# Nanobody design against a colicin E3-like ribonuclease domain

Target, a colicin E3-like ribonuclease domain-containing protein from Hyphomicrobiales: MRDGDHGHFPPPPTLKGFPDAVRSRAKTPRDGGGLRTRWVNRGDRTIYEWDYRHGTVEVYDKRGDHKGEADANTGKMIKGRDPTRRIEP

Starting binder, a 119-residue nanobody: EVQLLESGGGEVQPGGSLRLSCAASGFTVSSSQMSWYRQAPGKQREWVSVIRPSGTIYYAESVKGRFTISRDNAKNTLYLQMSSLRAEDTAVYYCAKKKGGIYSNKHYWGQGTLVTVKP

Computed backbone of the complex, before any changes:
Amino acid sequence: MRDGDHGHFPPPPTLKGFPDAVRSRAKTPRDGGGLRTRWVNRGDRTIYEWDYRHGTVEVYDKRGDHKGEADANTGKMIKGRDPTRRIEP
Amino acid sequence: EVQLLESGGGEVQPGGSLRLSCAASGFTVSSSQMSWYRQAPGKQREWVSVIRPSGTIYYAESVKGRFTISRDNAKNTLYLQMSSLRAEDTAVYYCAKKKGGIYSNKHYWGQGTLVTVKP
């Protein structure tokens, strides 16, 4: 099993920048196999998925629509919304 | 069997206009999520505009008010009308069709058309 991404950052156990986010059942396939590590904010159901290529989290709303990309340690948004992207919530 | 063929790129002066076309075959444009992406030298490919089957349209903030996505269902063709072009719009522009269901983030890609905005 080989990672199809050209970068590889392993996911952290927790998201320091999103302390209310908890690990949740993964659903989104990765390039190269397996499922993306996922956290969900229990309050507003915001979804965070690990971006193995950049070592960041992709952020989605409760309906699975993309909201941006964030630094996992600071919680700061570093890229904005990409409406071409959607995941299974 | 899915094919996407971009055309309409070229050189323009700042403030100029171009119309990009994407002739599609092997599927119906109006039934698919269609998008334009661009890739400037040394940068990652980024989305520019998307039109969903419903007709809902989004634009990247950097192009809002200057670019217009549209489709011609009779010609099975996607368009990007670009106006007020700037040096930072220089890139290879790609037509994309969403591959798979609503939860897929994979695309079929065209081969691209180069837009150069001369200083």

The site centres on the target's C-terminal loop, R81 to P89, with D31, H54 and K79 among the surrounding residues. The nanobody's framework, CDR1 and CDR2 gather around target D82, P83 and T84, while CDR3 follows the loop from T84 to P89 and reaches across to D31. Numbering is sequential along each chain and follows no antibody scheme.

All structures and binding changes here are computed, not measured. Each design makes one replacement in the incumbent, the best binder so far, which at first is the starting sequence.

1. Y58W replaces a CDR2 tyrosine that rests against target P83. The mutant is predicted to bind about as well as the incumbent, so the tyrosine stays. Tryptophan lies against the same proline and finds no other partner, which suggests that its extra ring surface goes unused.

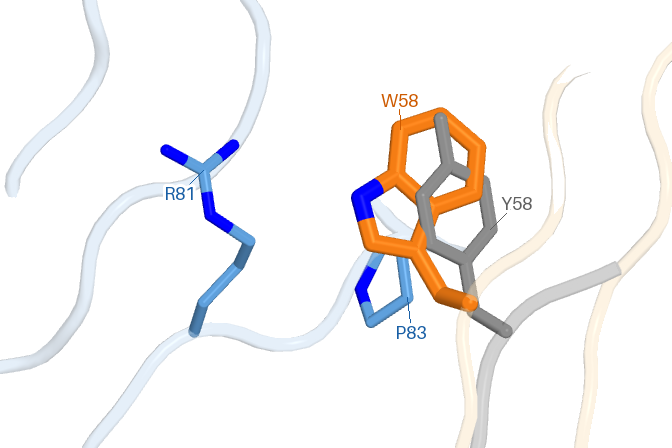
Y58W beside target R81 and P83, with the old side chain in gray, the new one in orange and target residues in blue. Throughout, dashed lines are the polar contacts of just the one model drawn; a bond that most other predictions lack is treated as absent in the text.

2. Y103E replaces the CDR3 tyrosine that lies across target R86, I87, E88 and P89. With it in place, the binder is expected to underperform the incumbent, and it is dropped. The glutamate cannot be placed reliably. It probably lacks the flat surface needed to cover this stretch, and its charge may sit poorly near target E88.

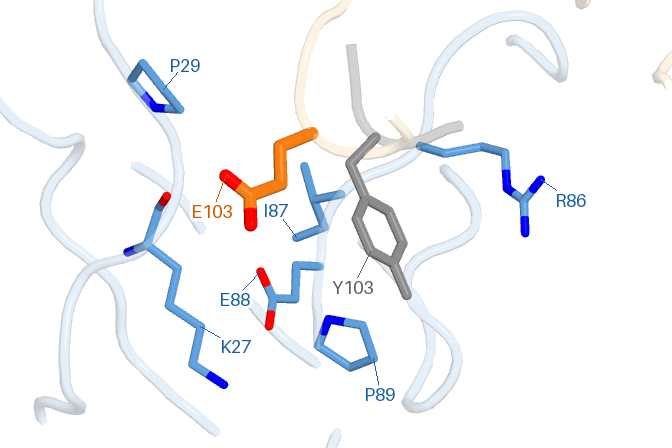
Y103E with target K27, P29 and R86 to P89.

3. S35R replaces a small CDR1 serine that only grazes target T84. Predicted affinity is severely compromised, and the serine stays. The model settles on no clear position for the arginine. A plausible reason is that so long a side chain has no room where several binder residues already converge on T84.

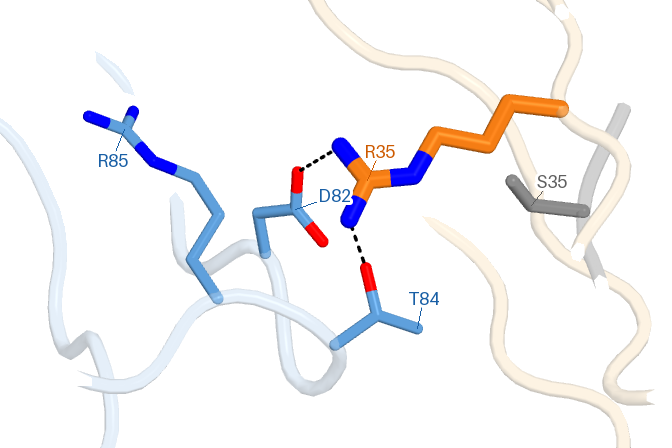
S35R near target D82, T84 and R85.

4. N105Q lengthens a CDR3 asparagine that leans on target R85 and hydrogen-bonds to the backbone of R86. The computed outcome is no real change in binding, and the incumbent stands. Glutamine keeps the backbone bond but gives up the packing against R85, so either amide seems able to supply the polar contact.

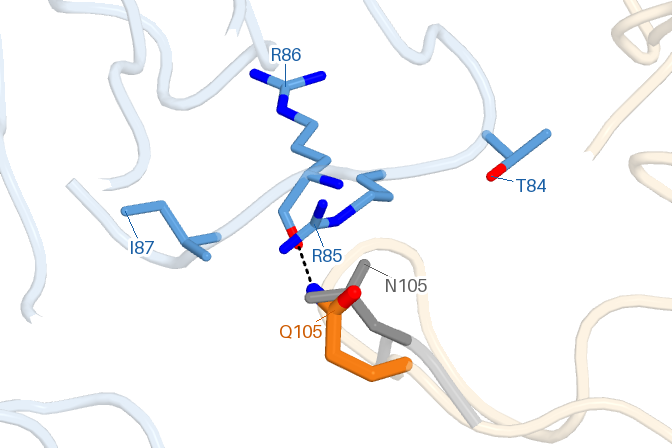
N105Q alongside target T84 to I87.

5. H107K replaces a CDR3 histidine in marginal contact with target T84. The mutant is predicted to bind more avidly and becomes the incumbent. Lysine both packs against T84 and hydrogen-bonds to it. Elsewhere, binder Q33 gains packing on T84 and binder Y37 gains a hydrogen bond to target D82, while binder W47 loses its T84 contact. The benefit may come from this wider adjustment as much as from the lysine's own contacts.

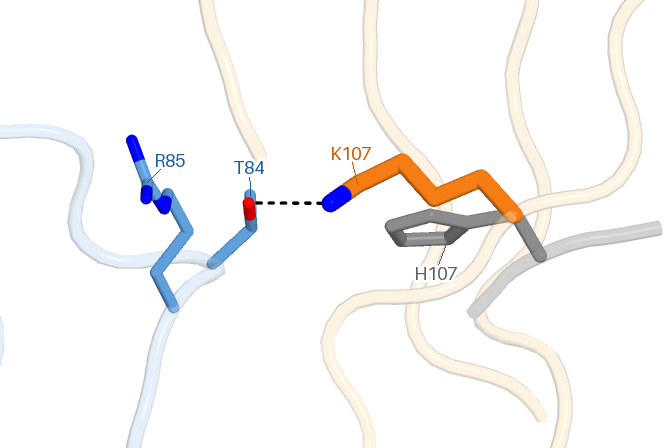
H107K beside target T84 and R85.

6. Y103H puts a smaller ring in place of the tyrosine covering target R86 to P89. In the model, the binder falls far short of the incumbent, and the replacement is discarded. Histidine takes no well-defined position. Aromatic character alone is apparently insufficient, perhaps because imidazole is too small and polar for this surface.

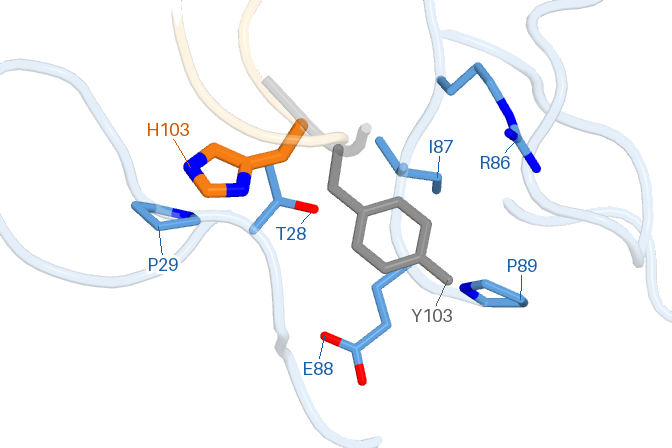
Y103H with target T28, P29 and R86 to P89.

7. N105P removes the asparagine that touches target R85 and bonds to the R86 backbone. Modelled affinity is compromised, so the incumbent stands. Proline makes no lasting target contact, and binder I102 loses its packing against R86. Proline cannot donate a hydrogen bond and restricts the backbone, either of which could loosen this part of CDR3.

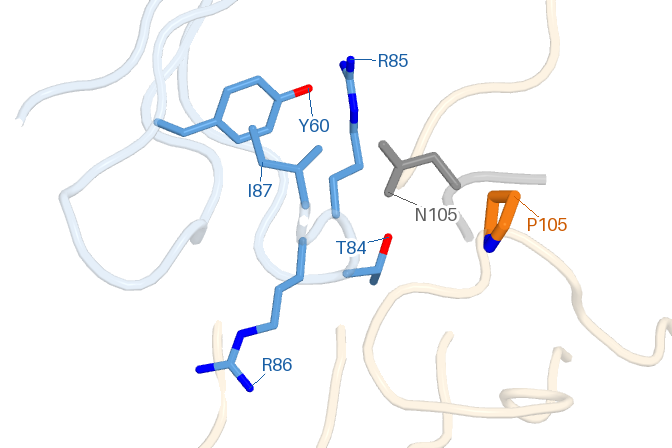
N105P with target Y60 and T84 to I87.

8. K107Y replaces the lysine that packs against and bonds to target T84. The predicted outcome is a loss of binding, and lysine is retained. Tyrosine bonds to the T84 backbone, as does binder K98, and binder R52 forms a salt bridge with target D65. However, three binder contacts disappear: Q33 packing on T84, Y37 bonding to D82 and I102 packing on R86. The ring may shift the interface into a less favorable arrangement.

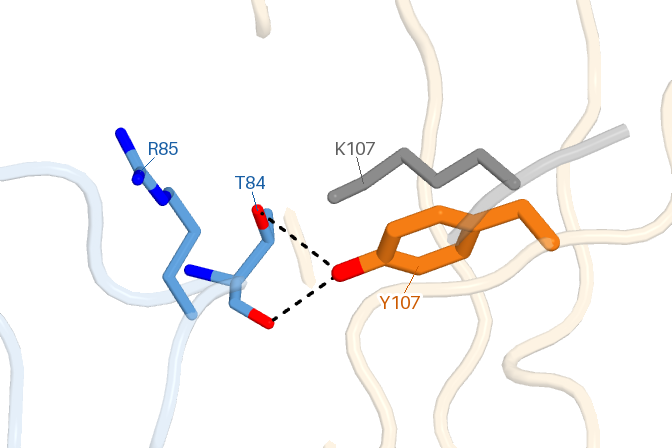
K107Y beside target T84 and R85.

9. K106Y replaces the CDR3 lysine that forms a salt bridge with target D31. The mutant is expected to bind much as the incumbent does and is not adopted. Tyrosine hydrogen-bonds to D31 and lies against it, while binder Q44 picks up contact with target H54. These gains plausibly offset the lost charge pair.

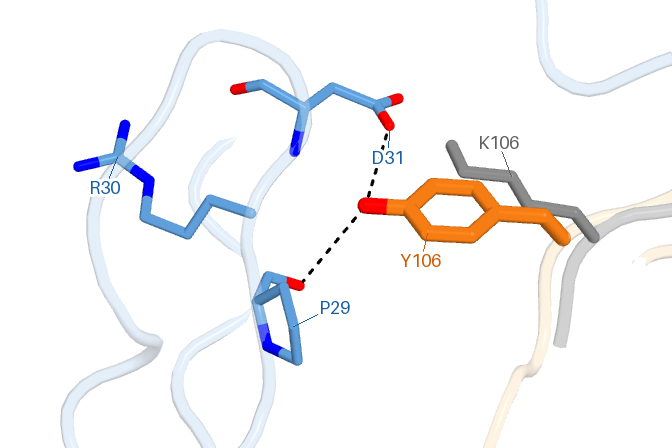
K106Y near target P29, R30 and D31.

10. K107N shortens the lysine that contacts target T84 to a neutral amide. With it in place, the modelled binder appears to match the incumbent, which stays. Asparagine has no persistent target contact, and the Y37 bond to target D82 and I102 packing on target R86 are lost. In return, binder W47 and K98 engage T84 and binder R52 pairs with D65. Contacts elsewhere can apparently compensate for a direct one from position 107.

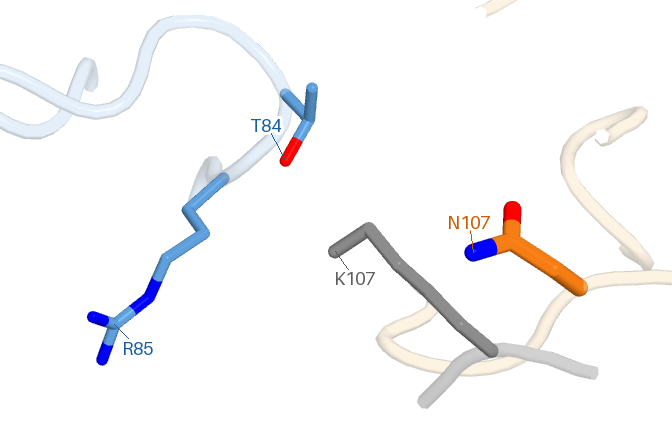
K107N beside target T84 and R85.

11. I102Q replaces a CDR3 isoleucine that sits against target R86. Predicted affinity is conserved, and isoleucine stays. Glutamine hydrogen-bonds to R86 instead of packing on it. Arginine offers both a hydrocarbon stem and polar groups, which may explain the roughly even trade.

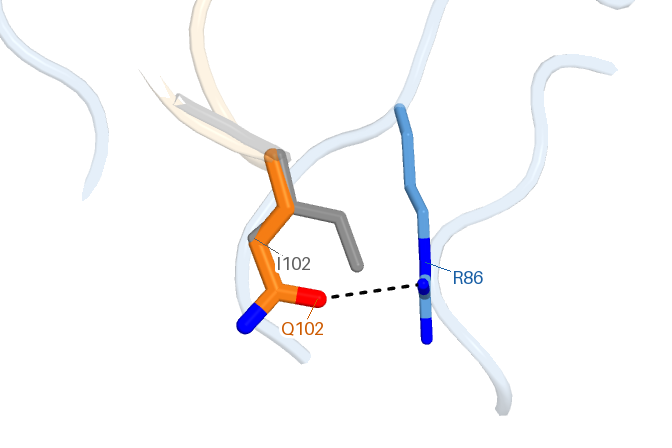
I102Q next to target R86.

12. V50Y enlarges a CDR2 valine in contact with target T84. The computed outcome is essentially unchanged binding, so valine is kept. Tyrosine covers both P83 and T84, and binder Q44 reaches target K79. Meanwhile, binder Q33 loses its packing on T84, and binder R52 and Y58 lose their P83 contacts. The larger residue seems to gain ground at its neighbours' expense.

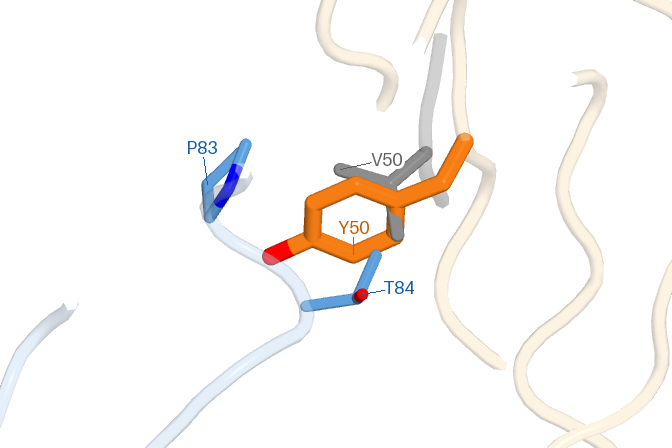
V50Y beside target P83 and T84.

13. Y103W enlarges the ring that spans target R86 to P89. The mutant is predicted to bind less avidly than the incumbent and is set aside. Tryptophan touches the same residues, so the contacts do not explain the loss. Its bulkier shape may simply fit less well.

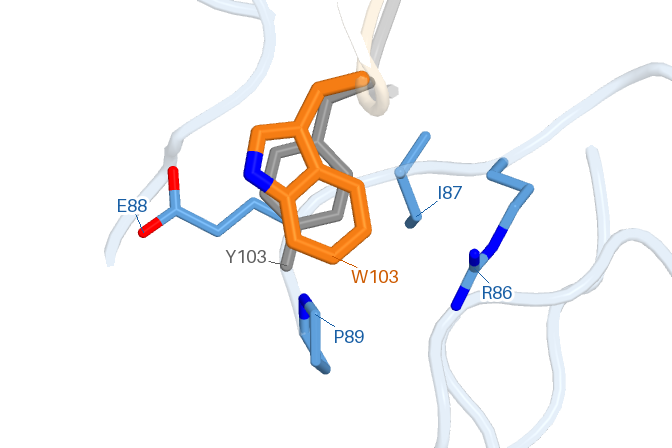
Y103W alongside target R86 to P89.

14. Y58H replaces the CDR2 tyrosine resting on target P83. With it in place, the binder is predicted to outbind the incumbent, and Y58H/H107K is carried forward. Histidine only brushes target R81 and P83. Close packing from this position thus seems dispensable, though the contacts give no clear reason for the gain.

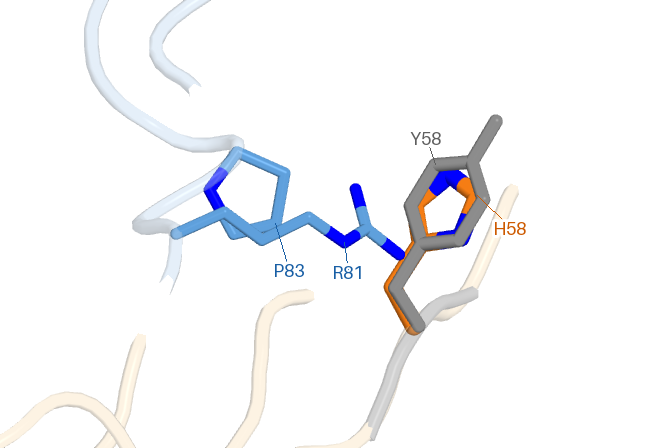
Y58H beside target R81 and P83.

15. K107Q exchanges the lysine that bonds to and packs against target T84 for glutamine. Computed affinity drops sharply, and lysine stays. Glutamine makes only glancing contact with T84. Losing the charge and the bond cannot be the whole explanation, since asparagine lacks both and holds level in design 10, albeit without Y58H.

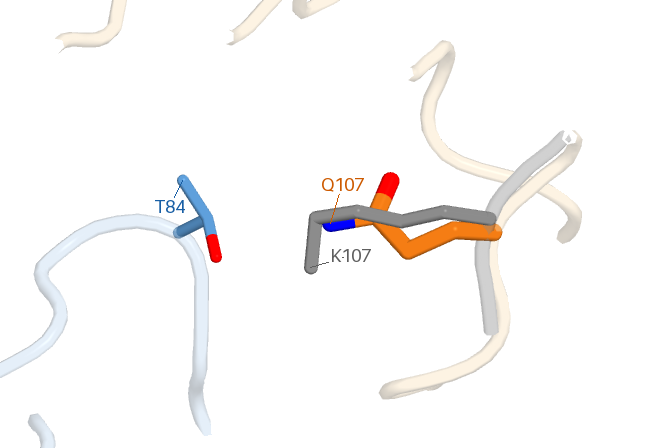
K107Q next to target T84.

16. Y103F removes the hydroxyl from the tyrosine lying over target R86 to P89. The predicted outcome is no real change in binding, and tyrosine is retained. Phenylalanine preserves the packing along the whole stretch. Taken with the glutamate, histidine and tryptophan results, this suggests that the six-membered aromatic ring matters and the hydroxyl adds little.

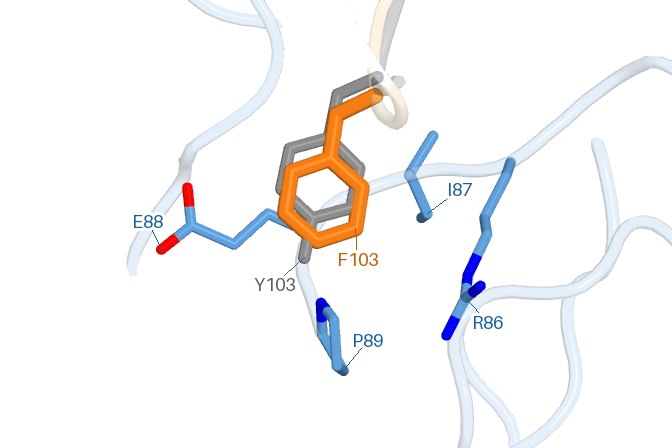
Y103F alongside target R86 to P89.

17. N105Q, now on the Y58H/H107K background, again replaces the asparagine touching target R85 and the R86 backbone. The mutant is predicted to bind more avidly, making Y58H/N105Q/H107K the incumbent. Glutamine keeps the backbone bond and adds a hydrogen bond to R85 that is absent in design 4. Its extra reach may pay off only once the surrounding interface has changed.

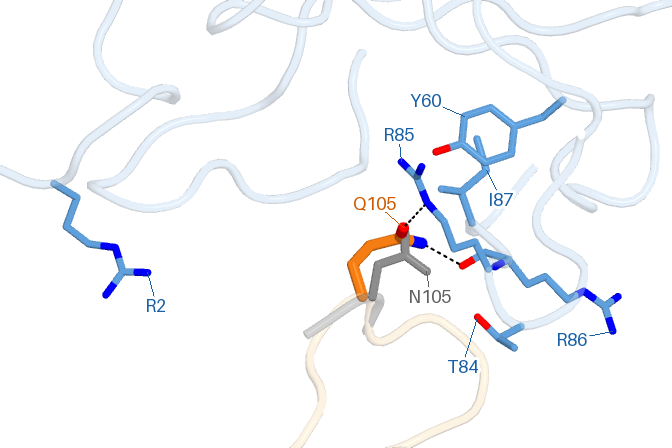
N105Q with target R2, Y60 and T84 to I87.

18. Q33L replaces a CDR1 glutamine that packs against target T84. The binder is expected to outbind the incumbent, and the replacement is kept. Leucine also packs on T84, and binder K98 regains its bond to that residue's backbone. Because glutamine serves only as a packing partner in this background, a nonpolar side chain may do the same job without the cost of burying an amide.

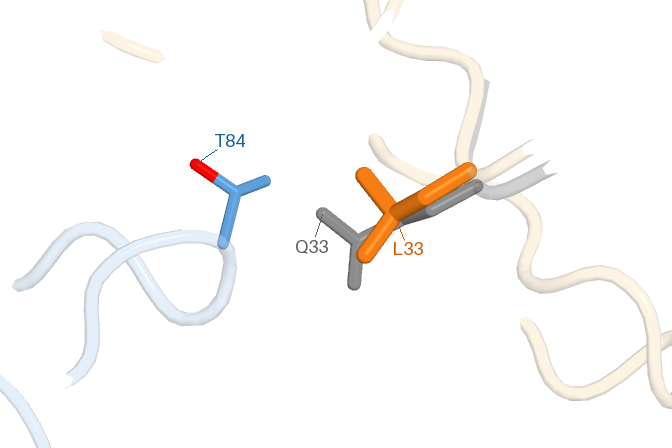
Q33L next to target T84.

The best design overall is Q33L/Y58H/N105Q/H107K: EVQLLESGGGEVQPGGSLRLSCAASGFTVSSSLMSWYRQAPGKQREWVSVIRPSGTIHYAESVKGRFTISRDNAKNTLYLQMSSLRAEDTAVYYCAKKKGGIYSQKKYWGQGTLVTVKP

It is predicted to bind far better than the starting nanobody, with moderate confidence in the modelled interface.

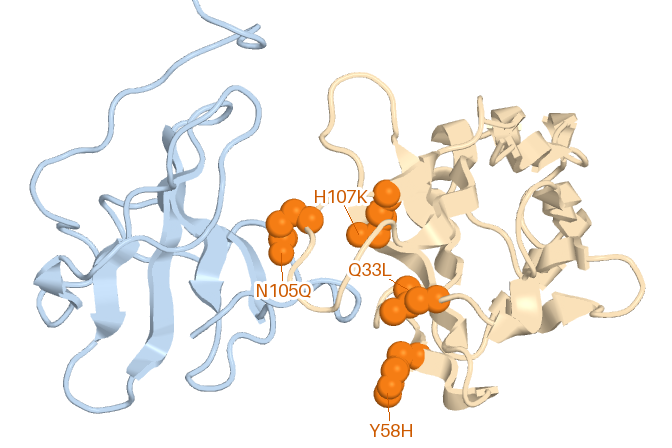
The final complex, with the target in pale blue, the binder in pale orange and side chains that differ from the start as orange spheres.

The predictions favor a binder that surrounds target T84 and follows the loop out to P89. Binder L33 and V50 give T84 nonpolar packing, while Y37, K98 and K107 supply hydrogen bonds. Binder Y37, W47 and R52 hold the adjacent D82 and P83, and framework Q44 and R45 bond to target K79, though none of these binder positions is tested by replacement.

In CDR3, the model prefers tyrosine or phenylalanine at 103 and an amide at 105 that bonds to the target R86 backbone, with glutamine ahead once H58 and K107 are present. Lysine is favored at 107, where asparagine is the only alternative tried that matches it. In CDR2, histidine is preferred to larger rings at 58. There is latitude for tyrosine at 50 or 106 and for glutamine at 102.

The predictions argue most strongly against arginine at 35, histidine at 103 and glutamine at 107. They also disfavor glutamate or tryptophan at 103, proline at 105 and tyrosine at 107.